Student: The target is an archaeal protein containing a TrmB transcription regulator C-terminal domain: MVELFPTICGKNLNKQKKSIPDDYTDKNLVVITAFQRWHQELVDNMISNLEQLNVNDTHYIIEVPVVSQLSLLRRMRLDAIMRVGIRDYTIRERTVTVYTDKEEFKQKLGIKNEEEIHWFIVNTPTKSILARGSGVMSIDEITQFIS

The starting design is a 63-residue minibinder: LSELFNSLSKEDQDYFYEVAAKVKAGTATEEEEDDFEDRFTAGMSDEEFVELLDEGEEWVKNQ

This is the structural model for those sequences.
Amino acid sequence: MVELFPTICGKNLNKQKKSIPDDYTDKNLVVITAFQRWHQELVDNMISNLEQLNVNDTHYIIEVPVVSQLSLLRRMRLDAIMRVGIRDYTIRERTVTVYTDKEEFKQKLGIKNEEEIHWFIVNTPTKSILARGSGVMSIDEITQFIS
Amino acid sequence: LSELFNSLSKEDQDYFYEVAAKVKAGTATEEEEDDFEDRFTAGMSDEEFVELLDEGEEWVKNQ
């Protein structure tokens, strides 16, 4: 039985609405979900590893901060604060924030905890999950995947 | 008092309060929320927008 990636909707830091994976069509997709502020270093390390091996040439890579539902003004405020801290258009484009019930989000994706980052490699034409895991993919793990 | 809010046009001030009231009532649509963000962020920095939103949250809390 093939595991499918559910449709997840958010807005990137350039204020563009995104439907994951439907809006990512030309290449397969790496989705990196984060649940804690301190996860940003882990996400950055994973993206650095992926880029070192040129995975960004064959895959879209997105970061998905998962945040509890907030009132409109609080959501807009948090989005604006993140834009203050992230000025680079490309980093803003790949950062897709999802405001949701975190328990429902974890259940949809089979995520066991919020203590780790969780990543998914998605075949975008079929929405099938090709690989998944938690924590930072090492250079060795990425090398095995792309070989 | 707030130099940022007072610098807005009357039209923008009225719009700000209209949307803030809808937010408090729970009646703002997603399109209205997006239009609000787009309208104010087009003419101010993100730092200024945070300041504006802090004033809006205080207004809603006090209504």

How does it sit?

Tutor: Mainly through its third and fourth helices. Their acidic side chains meet target lysines and arginines, while binder Phe36, Phe49 and Leu53 gather around target Met76. Every structure and binding effect we discuss is computed, not measured.

Student: Binder Leu53 rests against target Met76 and Arg77. With valine in place of Leu53, does the variant hold on as well as before?

Tutor: No, it is predicted to hold far less well, with no reliable pose. Valine may reach too little of the target in this particular background.

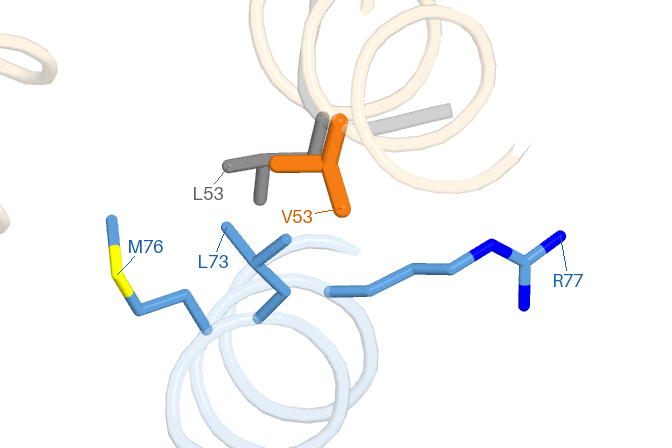
Valine in place of Leu53 near target Leu73, Met76 and Arg77, with the old side chain gray, the new orange and target residues blue. Dashes in these pictures mark polar contacts in a single prediction; the text goes by what most predictions agree on, which may be fewer bonds.

Student: Next come histidine in place of Glu30, glutamine in place of Glu33, glutamate in place of Asp54 and valine in place of Glu57. The originals pair with target Lys17, Arg75, Arg77 and Arg74, respectively. Better or worse?

Tutor: Far worse; predicted binding drops and the placement is uncertain. Removing three acids that face positive charges is a plausible cause.

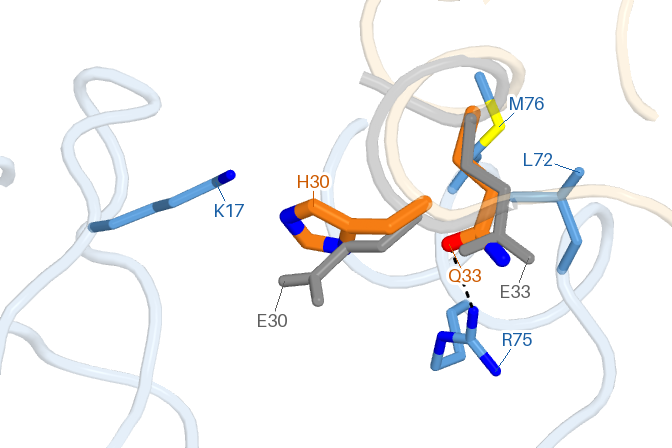
Glutamine in place of Glu33 and histidine in place of Glu30, with target Lys17, Leu72, Arg75 and Met76.

Student: Asp46 bridges to target Arg83 and Arg92, and Glu57 to target Arg74. What do asparagine in place of Asp46 and aspartate in place of Glu57 do?

Tutor: They weaken modelled binding. Asp57 keeps its bridge, but neutral Asn46 trades two for a hydrogen bond to target Arg83. Binder Lys61 also comes near target Arg74, perhaps adding repulsion.

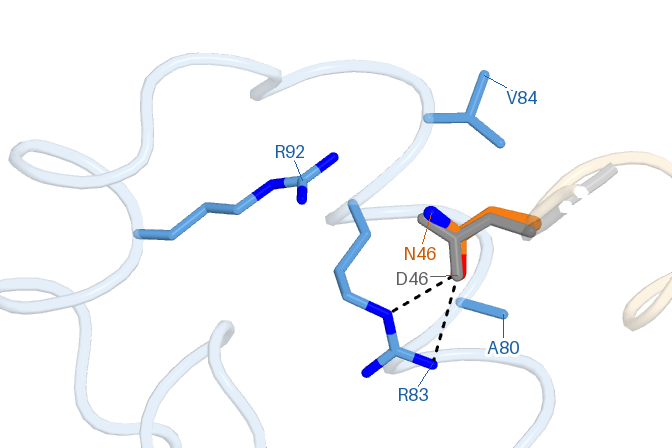
Asparagine in place of Asp46, with target Ala80, Arg83, Val84 and Arg92.

Student: Glu33 meets target Leu72 and Arg75, and Phe36 touches target Met76. Tell me plainly whether aspartate in place of Glu33 with isoleucine in place of Phe36 helps or harms.

Tutor: It harms greatly in the prediction, leaving no dependable pose. Both side chains shorten and may fall short of their partners.

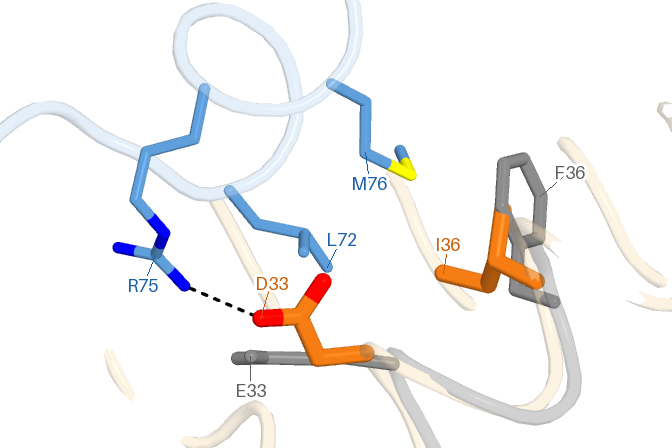
Aspartate in place of Glu33 and isoleucine in place of Phe36, with target Leu72, Arg75 and Met76.

Student: Take tryptophan in place of Glu33, tyrosine in place of Phe49, glycine in place of Asp54 and leucine in place of Glu57. Phe49 touches target Met76, and each acid pairs with a target arginine. Does this hold as well?

Tutor: No, its computed hold is weaker. Trp33 covers target Leu72, Leu73 and Met76, Tyr49 shifts to target Ala80, and Leu57 lies against target Leu73 and Arg74. Gly54 only grazes target Arg77. The lost salt bridges may outweigh the added packing.

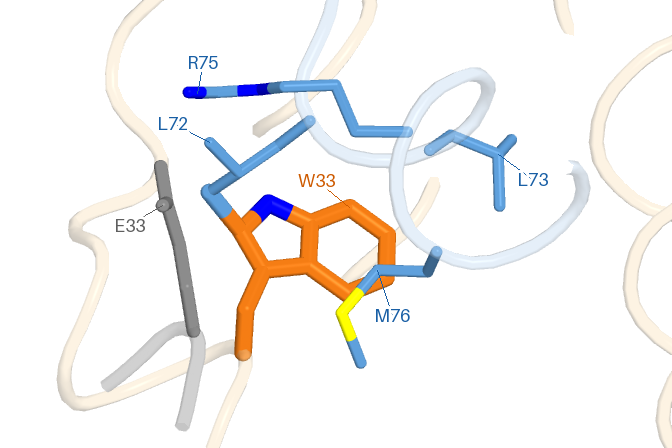
Tryptophan in place of Glu33, with target Leu72, Leu73, Arg75 and Met76.

Student: Glu30 pairs with target Lys17, and Asp34 with target Lys11 and Lys17. Would you order the variant with arginine in place of Glu30 and tryptophan in place of Asp34?

Tutor: No, expected binding is far worse, with no clear placement. Those lysines lose acidic partners, and the arginine probably repels them.

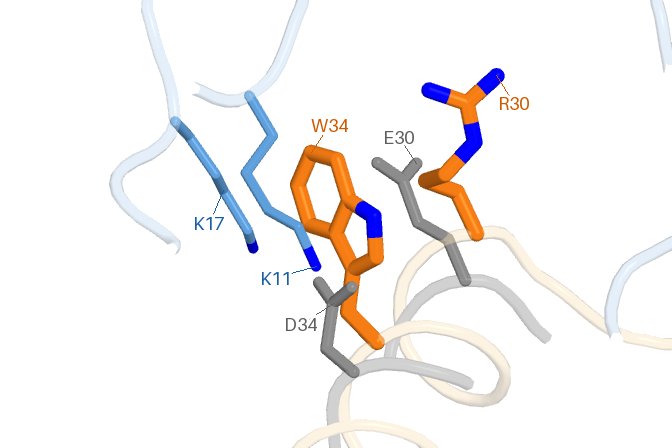
Tryptophan in place of Asp34 and arginine in place of Glu30, with target Lys11 and Lys17.

Student: What do tyrosine in place of Leu53 and tryptophan in place of Glu57 do? The leucine touches target Met76 and Arg77, the glutamate target Arg74.

Tutor: They weaken predicted binding. Tyr53 meets target Leu73, Arg74 and Arg77, but Trp57 finds no lasting partner. Binder Glu37 and Asp46 lose their bridges to target Arg83 and Arg92, respectively, suggesting that the bulk shifts the binder.

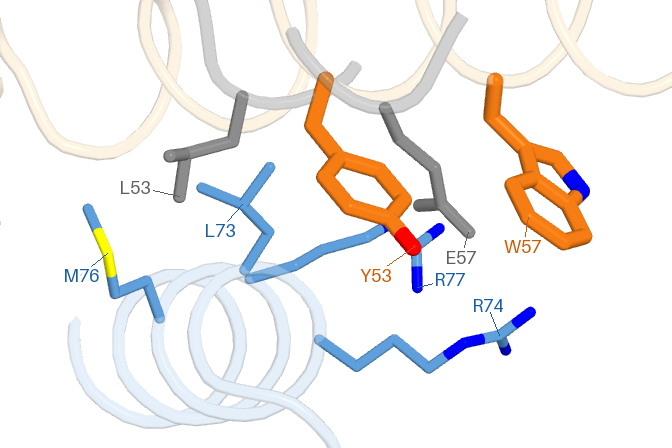
Tyrosine in place of Leu53 and tryptophan in place of Glu57, with target Leu73, Arg74, Met76 and Arg77.

Student: Consider aspartate in place of both Glu30 and Val50, glycine in place of Asp54 and glutamine in place of Glu57. Val50 sits against target Arg77 and Ala80; the acids pair with target Lys17, Arg77 and Arg74. Help or harm?

Tutor: Severe predicted harm, and no trustworthy pose. Burying a charge at position 50 may be costly, as may removing the acids at 54 and 57.

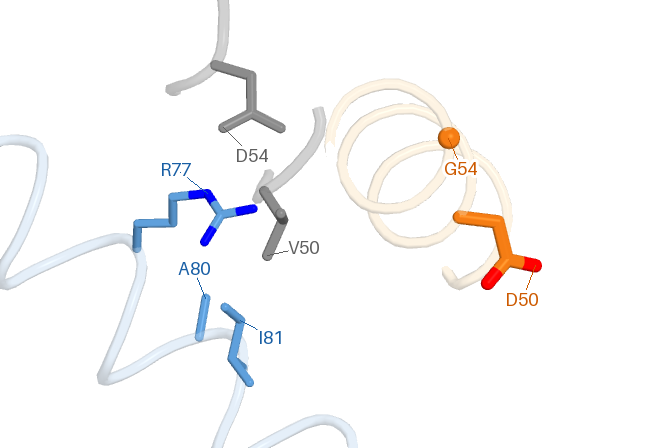
Aspartate in place of Val50 and glycine in place of Asp54, laid onto the reference pose, with target Arg77, Ala80 and Ile81.

Student: Now lysine in place of both Glu30 and Glu33, leucine in place of Glu37 and methionine in place of Glu47. These acids engage target Lys11, Lys17, Arg75, Arg83 and Arg87. Does the hold survive?

Tutor: No, the modelled hold is far weaker and the pose unresolved. The binder probably loses much of its attraction to this positive surface.

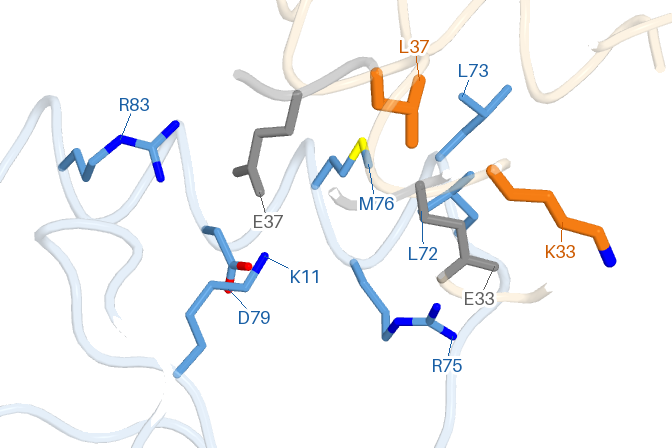
Leucine in place of Glu37 and lysine in place of Glu33, laid onto the reference pose, with target Lys11, Leu72, Arg75 and Arg83.

Student: Is phenylalanine in place of Glu33 better or worse? The glutamate touches target Leu72 and bridges to target Arg75.

Tutor: Far better by prediction, so this becomes the reference. Phe33 spreads over target Leu72, Leu73 and Met76, while binder Glu30 replaces Val23 against that first leucine. Covering this hydrophobic patch apparently outweighs the salt bridge. Tryptophan covers it too, but its accompanying mutations may mask any benefit.

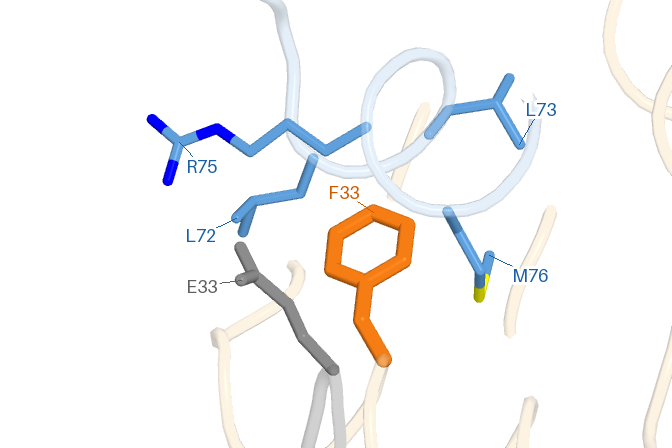
Phenylalanine in place of Glu33, with target Leu72, Leu73, Arg75 and Met76.

Student: In this reference, Glu47 just rests on target Val84. What does glutamine in place of Glu47 do?

Tutor: Nothing notable; computed binding holds steady, and Glu47 stays. Gln47 hardly reaches that valine, so the contact seems to matter little.

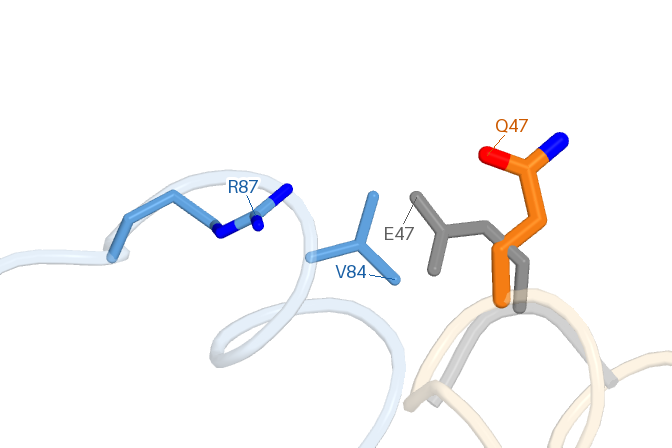
Glutamine in place of Glu47, with target Val84 and Arg87.

Student: Next are methionine in place of Phe33, tyrosine in place of both Phe36 and Phe49, and isoleucine in place of Val50. All three rings touch target Met76; the valine meets target Arg77, Ala80 and Ile81. Plainly, help or harm?

Tutor: They help predicted binding, making a new reference. Met33 touches target Leu72 and Met76, Tyr36 stays on target Met76, and Tyr49 keeps only target Ala80. Binder Glu30 switches from target Lys17 to Arg75. Ile50 retains the valine's partners and may fill the space better, but no single mutation can take the credit.

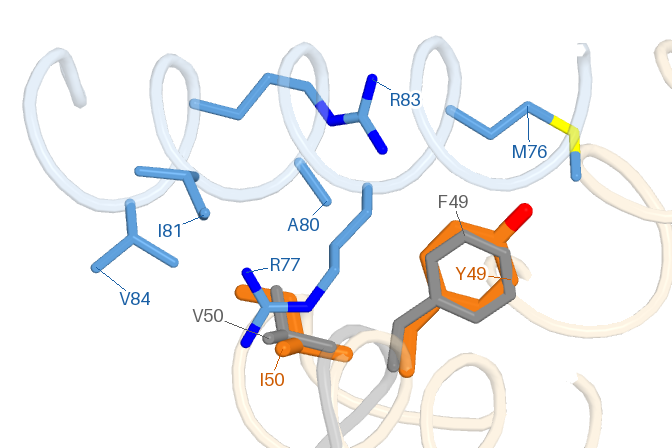
Isoleucine in place of Val50 and tyrosine in place of Phe49, with target Met76, Arg77, Ala80 and Ile81.

Student: With tryptophan in place of Tyr49, which lies on target Ala80, does the variant hold as well?

Tutor: No, it is expected to hold less well. Trp49 moves to target Met76, which binder Glu37 also regains. These contacts don't explain the drop; the ring may simply be too large.

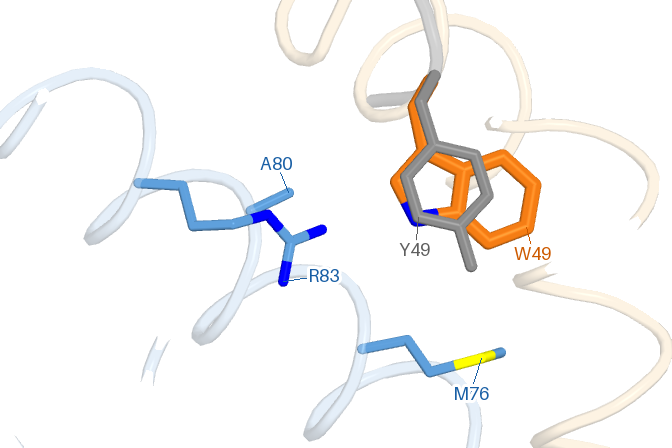
Tryptophan in place of Tyr49, with target Met76, Ala80 and Arg83.

Student: Val23 now touches target Leu73, and Glu37 bridges to target Lys11 and Arg83. Is proline in place of Val23 with tyrosine in place of Glu37 worth ordering?

Tutor: No, predicted binding drops steeply, with no convincing pose. Proline may disrupt the second helix, and tyrosine cannot replace the acid's charge.

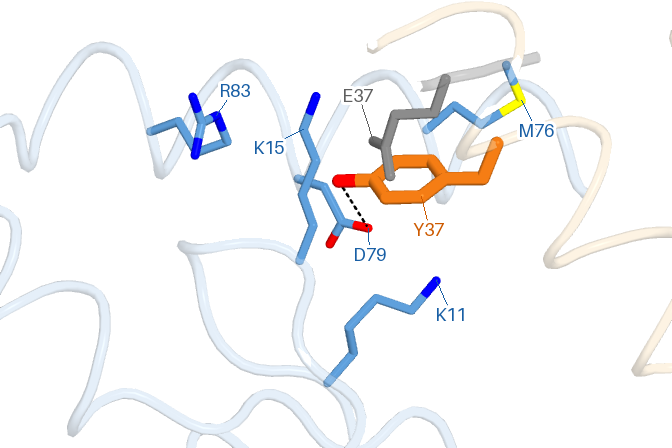
Tyrosine in place of Glu37, with target Lys11, Lys15, Met76, Asp79 and Arg83.

Student: What do phenylalanine in place of Tyr49 and valine in place of Leu53 do? The tyrosine meets target Ala80, the leucine target Met76 and Arg77.

Tutor: They strengthen modelled binding, and both enter the reference. Binder Phe49 and Glu37 return to target Met76, while Val53 keeps the leucine's partners. Valine alone fares badly in the starting design, so its effect seems to depend on its neighbours, perhaps Met33 or Ile50.

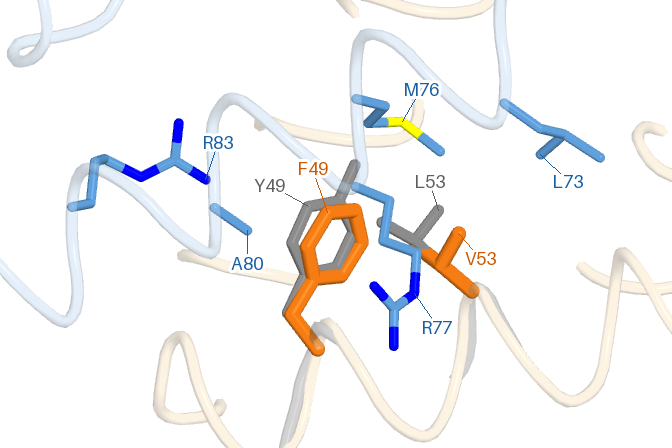
Valine in place of Leu53 and phenylalanine in place of Tyr49, with target Met76, Arg77 and Ala80.

Student: Take leucine in place of both Asp34 and Glu37, proline in place of Asp38 and serine in place of Glu57. Asp38 merely brushes target Lys15; the others bridge to target Lys11, Lys17, Arg83 and Arg74. Help or harm?

Tutor: Great harm to computed binding, with no settled placement. Four acids disappear, and proline may distort the third helix.

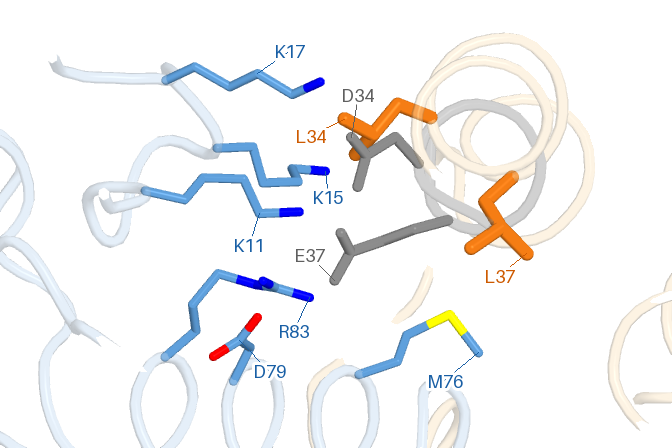
Leucine in place of both Glu37 and Asp34, laid onto the reference pose, with target Lys11, Lys15, Lys17 and Arg83.

Student: Which design comes out best overall?

Tutor: The one carrying Met33, Tyr36, Ile50 and Val53, which has a confidently modelled interface and is predicted to bind far better than the start: LSELFNSLSKEDQDYFYEVAAKVKAGTATEEEMDDYEDRFTAGMSDEEFIELVDEGEEWVKNQ

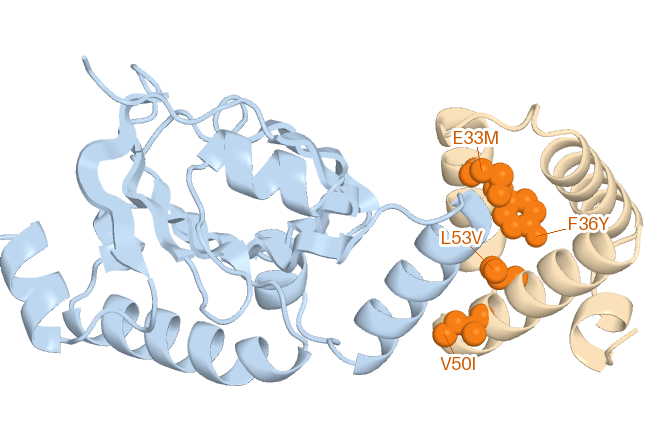
The whole final complex, with the target pale blue, the binder pale orange and side chains that differ from the start as orange spheres.

Student: So what does this target want from a binder?

Tutor: The predictions favor a hydrophobic centre ringed by acids. Binder position 33 gives the clearest gain, suiting phenylalanine, or methionine in combination, over target Leu72, Leu73 and Met76. Phenylalanine or tyrosine at 36 and phenylalanine at 49 flank that target methionine. Branched hydrophobic residues suit 50 and 53, though valine at 53 depends on context.

Around them, the predictions favor keeping acids at 30, 34, 37, 46, 54 and 57 opposite the target's lysines and arginines, although these only change alongside other mutations, so their individual worth is uncertain. Position 47 tolerates glutamine. The changes to avoid are removing or reversing several negative charges together and putting tryptophan at 49, and probably also a charge at 50, bulky rings at 53 and 57, and proline within the helices.